# A minibinder for a halobacterial DUF7542 protein

The target is a DUF7542 family protein from Halobacteria, possibly a single domain of it.

Target sequence: MCPKRRPSRSNRARAPFVVSCPDCERSHAVDRPNEAVAFFRRHERLTGHAVEWERPALDVEGLRAAPTDRSLDAVISWLDEQYDDGVPLGVVTAVRSDQGVSMHETFEAIEARRLSGALYEPRDDHLQPV

The site is mostly loop, with some helix, and spans the acidic D80–D85 region and the stretch from E111 to the final residue, V130. A 90-residue minibinder faces it with helices 2 and 3.

Starting binder: QKAKLAAWIIRILNLLLKALARIIRAFEKQGKKSKKTRKRKRKLKNLRAEMKRLKRRAKSKDFDPEDAERKKRELQRVQARMAEKYFLKQ

A model of the two together, with the target as the first chain:
């Protein structure tokens, strides 16, 4: 089938990436994965509640061929091949959410890897493996 | 104060650049052209770019000493990890 004009499809005016707080039962839609990280931080600071991916929208990021057998290190290494100037933190959390790992668990694992020197942040909310 | 901290960070970045370059040359000498070699060359490029950005920021009013101190500590951890991973013998 040859889609003549397929692109947008969804004429839904919604941003494709959705996070939510189970405790507040609120959802928040964003246009970029790192905006979800910003929301997570602000919401946690204000309420003490964790935020989770509801719709990580990995297809919008072009990440459909993610590795199936994936440690955090493997995910970050695979993503590092896709991003030239650091892997967006929100993309890491979105991939890990698709593997069943919460945003909070992913942030904790990332922090541990940063404290060991295995990861660093070349610019805000982007990661690079050593 | 600002110049001293920036110079220290540039020194750490330069050490990391030299270490990566040495690793890359060793692998190429053994005839190993792999995905790992391409990744290391990209990391070298990114570290060079970070050094250029820092040099520009150190000359501008945008230099934030607390952020620079966090960057220094992070790069020191990276340097220690590289030494452990690639240069520790035995």
């Amino acid at each position: 089938m040859c889609p003549k004009r397929r692109p947008s499809r969804s004429n839904r005016a919604r941003a494709p990436f959705v996070v939510s707080c189970p405790d507040c039962e609120r959802s928040h839609a964003v246009d970029r994965p790192n905006e979800a990280v910003a929301f997570f931080r602000r919401h946690e600071r204000l309420t003490g509640h964790a935020v989770e991916w509801e719709r990580p929208a990995l297809d919008v990021e072009g990440l459909r061929a993610a590795p199936t057998d994936r440690s955090l290190d493997a995910v970050i290494s695979w993503l590092d091949e896709q991003y030239d100037d650091g892997v967006p933190l929100g993309v890491v959390t979105a991939v890990r959410s698709d593997q069943g790992v919460s945003m909070h668990e992913t942030f904790e694992a990332i922090e541990a890897r940063r404290l060991s020197g295995a990861l660093y942040e070349p610019r805000d909310d982007h990661l690079q493996p050593v | 104060q600002k110049a001293k901290l920036a110079a220290w960070i540039i020194r750490i970045l330069n050490l990391l650049l030299k270490a990566l370059a040495r690793i890359i040359r060793a692998f190429e000498k053994q005839g190993k052209k792999s995905k790992k070699t391409r990744k290391r060359k990209r990391k070298l490029k990114n570290l060079r770019a970070e050094m250029k950005r820092l040099k520009r920021r150190a000359k501008s009013k945008d230099f934030d000493p607390e952020d620079a101190e966090r960057k220094k500590r992070e790069l020191q951890r990276v340097q220690a990890r590289m030494a452990e991973k690639y240069f520790l013998k035995q």

All structures and binding outcomes here are predictions from modelling, not measurements. Each design mutates the current lead, initially the starting binder. Residues belong to the binder unless assigned to the target.

## The target's D84 loop and R114–G117 stretch

Problem 1. N46, in helix 2, hydrogen-bonds to the backbone of target D84. Does N46A improve or worsen binding?

Solution. It worsens predicted binding, and the model cannot place the binder reliably. Alanine lacks the amide, so a polar anchor is probably lost.

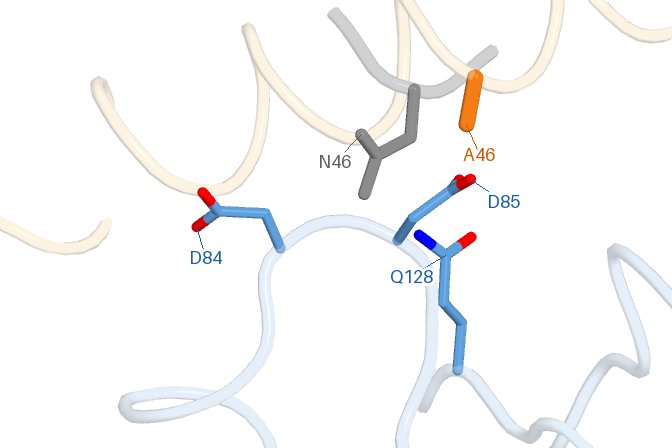
N46A near target D84, D85 and Q128, with the old side chain gray, the new one orange and target residues blue. Dashes in these pictures mark polar contacts in a single prediction; the text counts only contacts that most of the models share.

Problem 2. In helix 3, R77 bonds to the backbone of target R114 and touches L115, while V78 rests against target Y120 and V130. Are R77N and V78S together likely to hurt?

Solution. No, they should help, and this design becomes the current lead. N77 bonds to the backbone of target L115 and touches S116, while S78 bonds to that of target G117. Short polar groups may suit this exposed backbone, though the design cannot apportion credit.

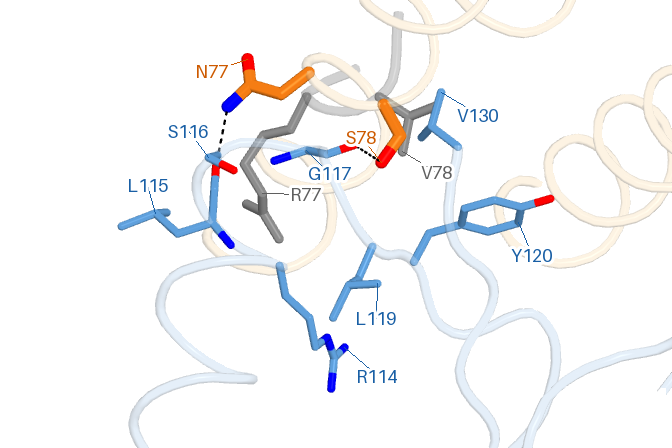
R77N and V78S beside target R114–G117, Y120 and V130.

## Helix 2 along target Y120

Problem 3. K43 forms a salt bridge with target D80, touches Q128, and makes backbone hydrogen bonds involving Y120 and P129. R53 bonds to the backbone of target P122. Is K43V with R53Y an upgrade?

Solution. No, it is a large predicted downgrade, with no dependable pose. Both positions lose a long, positive side chain, and either loss could be responsible.

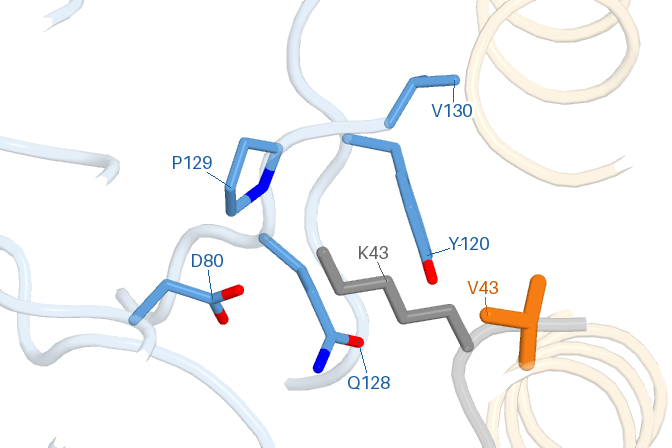
K43V laid onto the earlier pose, near target D80, Y120, Q128 and P129.

Problem 4. E50 only grazes target E121 and P122. Does E50H improve or worsen binding?

Solution. It worsens the prediction. Histidine meets target Y120 and bonds to the E121 backbone, but K39 loses its links to target D80 and D84. The ring may shift helix 2.

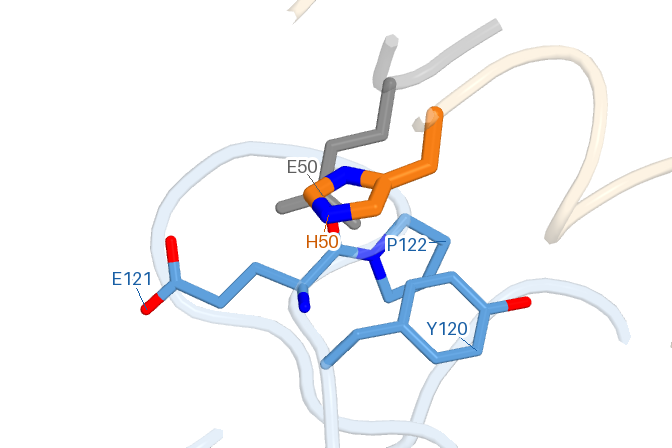
E50H beside target Y120, E121 and P122.

Problem 5. L47 lies against target Y120. Is L47F likely to hurt?

Solution. No, predicted binding stays about the same, and the lead keeps L47. Phenylalanine contacts the same tyrosine, suggesting that either hydrophobic side chain serves.

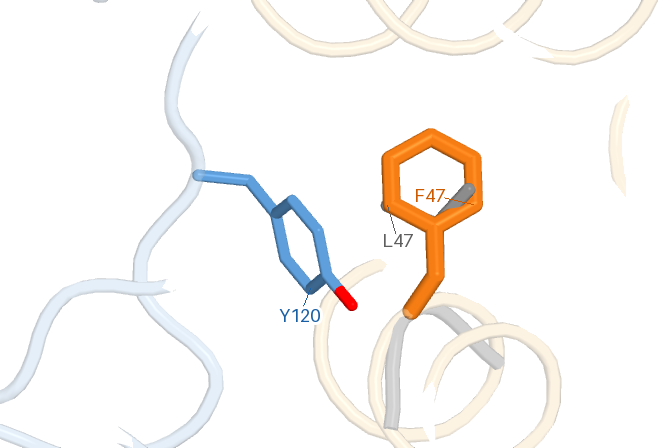
L47F beside target Y120.

## Around target G117 and P122

Problem 6. R53 bonds to the backbone of target P122, and N77 to that of target L115. Is R53K with N77Q an upgrade?

Solution. No, it is a steep downgrade in the model. Both bonds vanish: K53 merely brushes target D124, and Q77 skims target L115–G117. Exact reach probably matters at one or both positions.

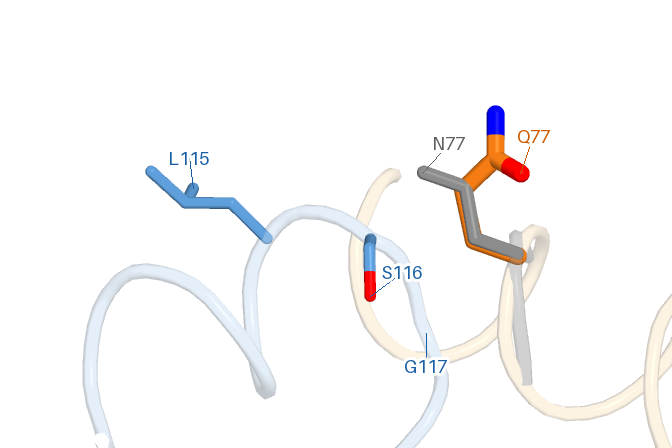
N77Q beside target L115, S116 and G117.

Problem 7. S78 bonds to the backbone of target G117. Does S78I improve or worsen binding?

Solution. Predicted binding is far worse. Isoleucine touches target G117 and V130 but cannot replace the hydroxyl's bond. K39, K43 and N46 also lose contacts, so its bulk may displace the binder.

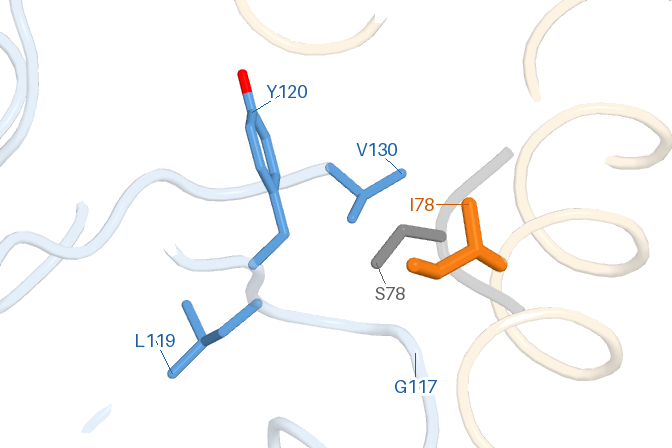
S78I near target G117, Y120 and V130.

Problem 8. R53 donates a hydrogen bond to the backbone of target P122. Is R53F likely to hurt?

Solution. Yes, it is predicted to hurt badly, and the binder's placement becomes uncertain. Phenylalanine's ring has no donor, which may explain the loss.

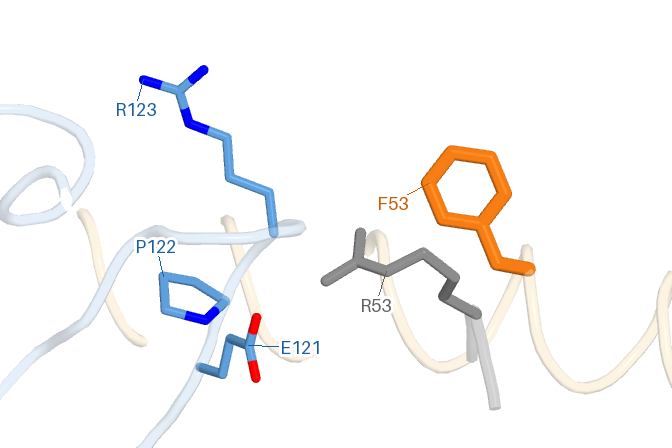
R53F near target E121, P122 and R123.

Problem 9. Is R53W, replacing that same partner of target P122, an upgrade?

Solution. No, it is a major predicted downgrade, again without a trustworthy pose. Tryptophan has a donor, but probably lacks the flexible reach and charge that suit this acidic loop.

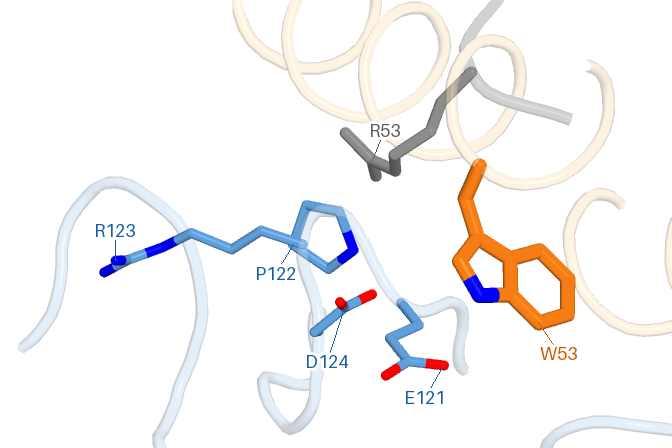
R53W laid onto the earlier pose, near target E121–D124.

Problem 10. L44, in helix 2, scarcely reaches target Y120, while S78 bonds to target G117. Do L44M and S78V improve or worsen binding?

Solution. They worsen it in the model. M44 makes no lasting target contact, and V78 touches target G117, Y120 and V130 without the hydrogen bond. K39 also releases target D80. The two mutations' effects are entangled.

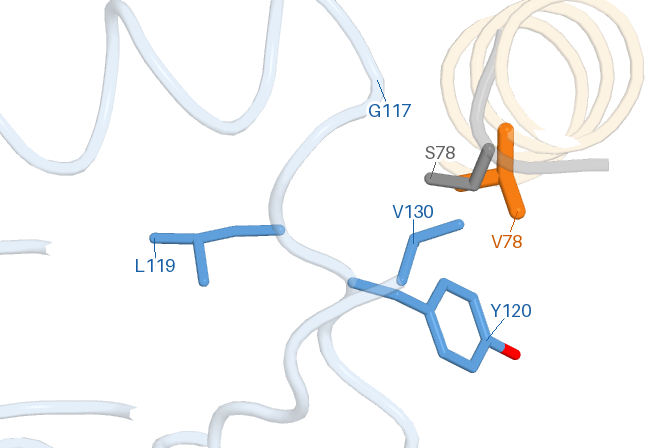
S78V, from the double mutant, near target G117, Y120 and V130.

Problem 11. Is S78V alone, replacing the serine bonded to target G117, likely to hurt?

Solution. Yes, it is expected to hurt severely, and no reliable pose emerges. Together with S78I, this suggests that the position needs serine's small size or its hydroxyl. The contacts do not explain why adding L44M softens the loss.

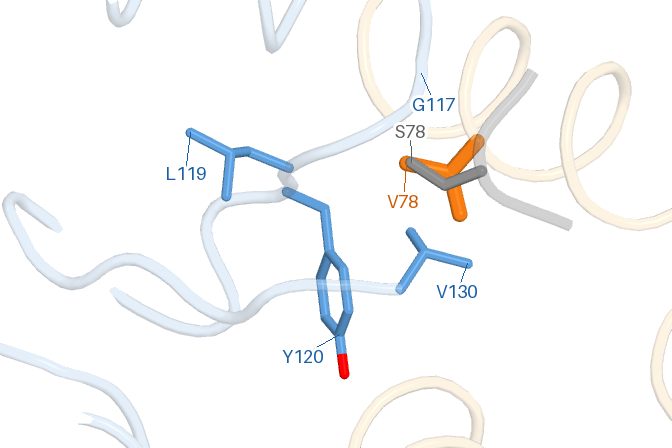
S78V alone, near target G117, Y120 and V130.

## From target D80 to the chain's end

Problem 12. K43 pairs with target D80, and R70, in helix 3, with target E111. Is K43E with R70K an upgrade?

Solution. No, it is a large predicted downgrade, with the pose left in doubt. Glutamate would plausibly repel target D80, though R70K may contribute.

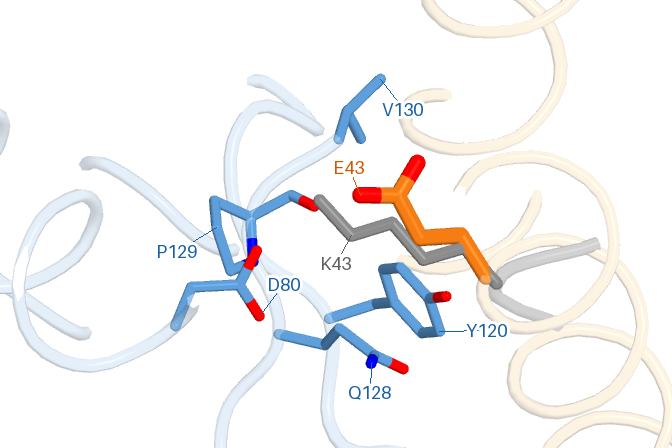
K43E laid onto the earlier pose, near target D80, Q128 and P129.

Problem 13. E50 lightly touches target E121 and P122. Does E50I improve or worsen binding?

Solution. It greatly worsens the prediction. Isoleucine lies against target Y120 and P122, but K39 loses backbone bonds to target D80, Y83 and D84. As with histidine, closer packing here may cost contacts farther along the helix.

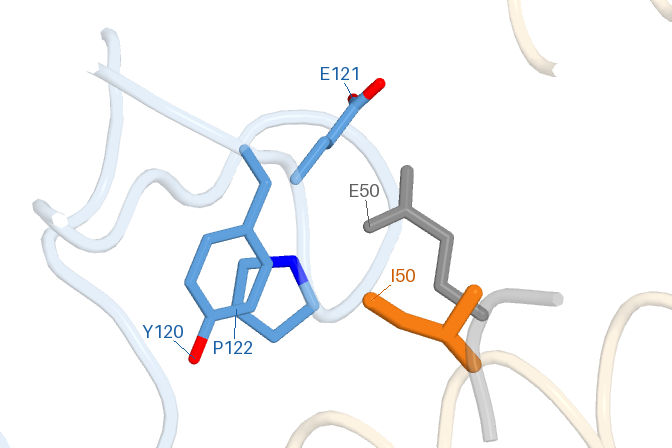
E50I beside target Y120, E121 and P122.

Problem 14. K85, in helix 3, bonds to the backbone of target V130. Is K85R likely to hurt?

Solution. Yes, the predicted loss is large. Arginine keeps the bond and adds packing, while R42 gains a link to target D84 and K39 loses one. These contacts offer no clear explanation.

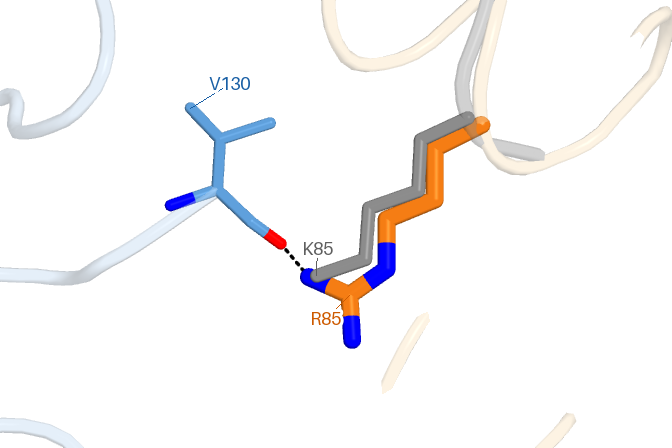
K85R beside target V130.

Problem 15. K43 links target D80 with Y120, Q128 and P129. Is K43I an upgrade?

Solution. No, it is a severe downgrade in the model. Isoleucine hardly reaches target Y120, Q128 or P129, and the salt bridge is gone. R42 takes up target D80, but apparently cannot substitute for a lysine joining both parts of the site.

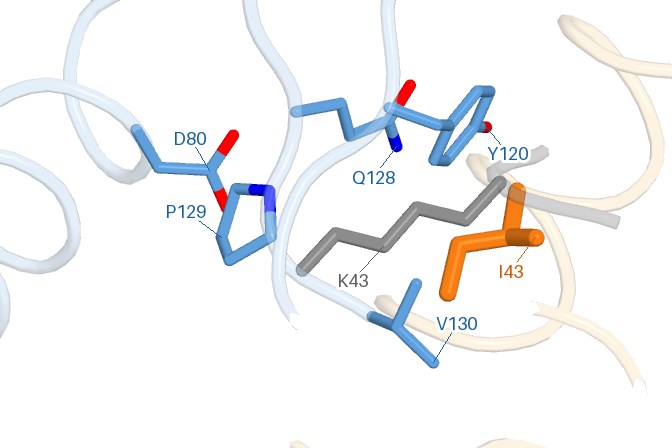
K43I near target D80, Y120, Q128 and P129.

## Helix 3 against target E111–A118

Problem 16. R81 hydrogen-bonds to target S116 and rests on G117, A118 and V130. Does R81L improve or worsen binding?

Solution. It improves predicted binding, and the design becomes the current lead. Leucine gives up the hydrogen bonds but still covers target G117 and A118. This small nonpolar patch may prefer a hydrophobic partner to a partly buried charge.

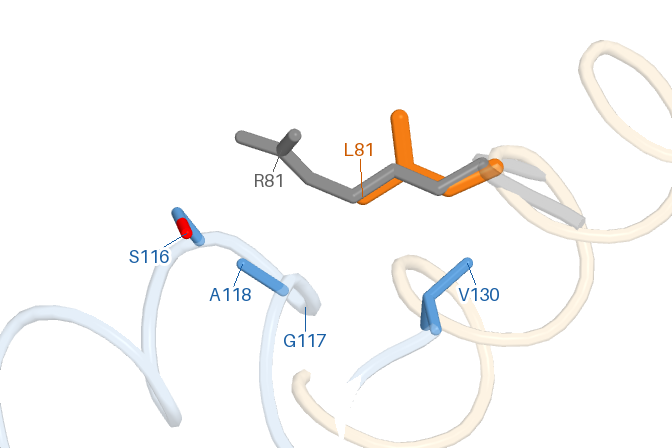
R81L near target S116, G117, A118 and V130.

Problem 17. E74 touches target R114 and L115 and forms a salt bridge with R114, but also lies near target E111. Is E74A likely to hurt?

Solution. No, it should help, and it joins the lead. Alanine makes only slight contact, while R53 gains contacts with target E121 and R123, and R57 pairs with target D124. Relieving repulsion from target E111 may outweigh the lost salt bridge.

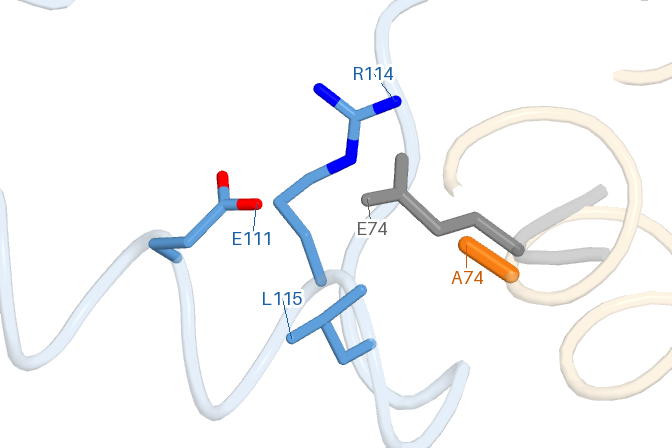
E74A near target E111, R114 and L115.

## What the target wants

The best design carries E74A, R77N, V78S and R81L. It is predicted to bind far better than the starting binder, with a confidently modelled interface.

Final binder: QKAKLAAWIIRILNLLLKALARIIRAFEKQGKKSKKTRKRKRKLKNLRAEMKRLKRRAKSKDFDPEDAERKKRALQNSQALMAEKYFLKQ

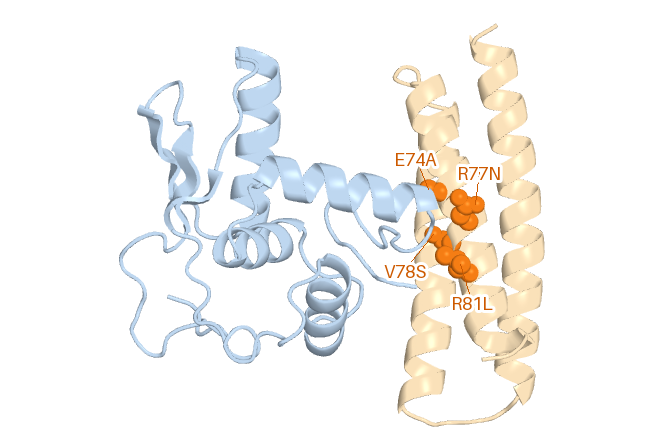
The final complex, with the target pale blue, the binder pale orange and the mutated side chains as orange spheres.

On helix 2, the predictions favor long, positive side chains facing the target's acidic groups and backbone, especially K43 at target D80 and R53 along target E121–D124. K39, R42 and R57 add salt bridges. They also favor polar N46, glutamate at 50, which finally pairs with target R114, and leucine or phenylalanine at 47 against target Y120.

On helix 3, they favor short polar N77 and S78 for the target's L115–G117 backbone, alanine at 74 and leucine at 81. R70 pairs with target E111, and M82 and K85 hold target V130.

The models disfavor losing the charge at 43, aromatics at 53, branched hydrophobic residues at 50 or 78, an acid at 74 and arginine at 85. Extra packing at one position can come with lost polar contacts elsewhere, so the whole interface needs checking after each mutation.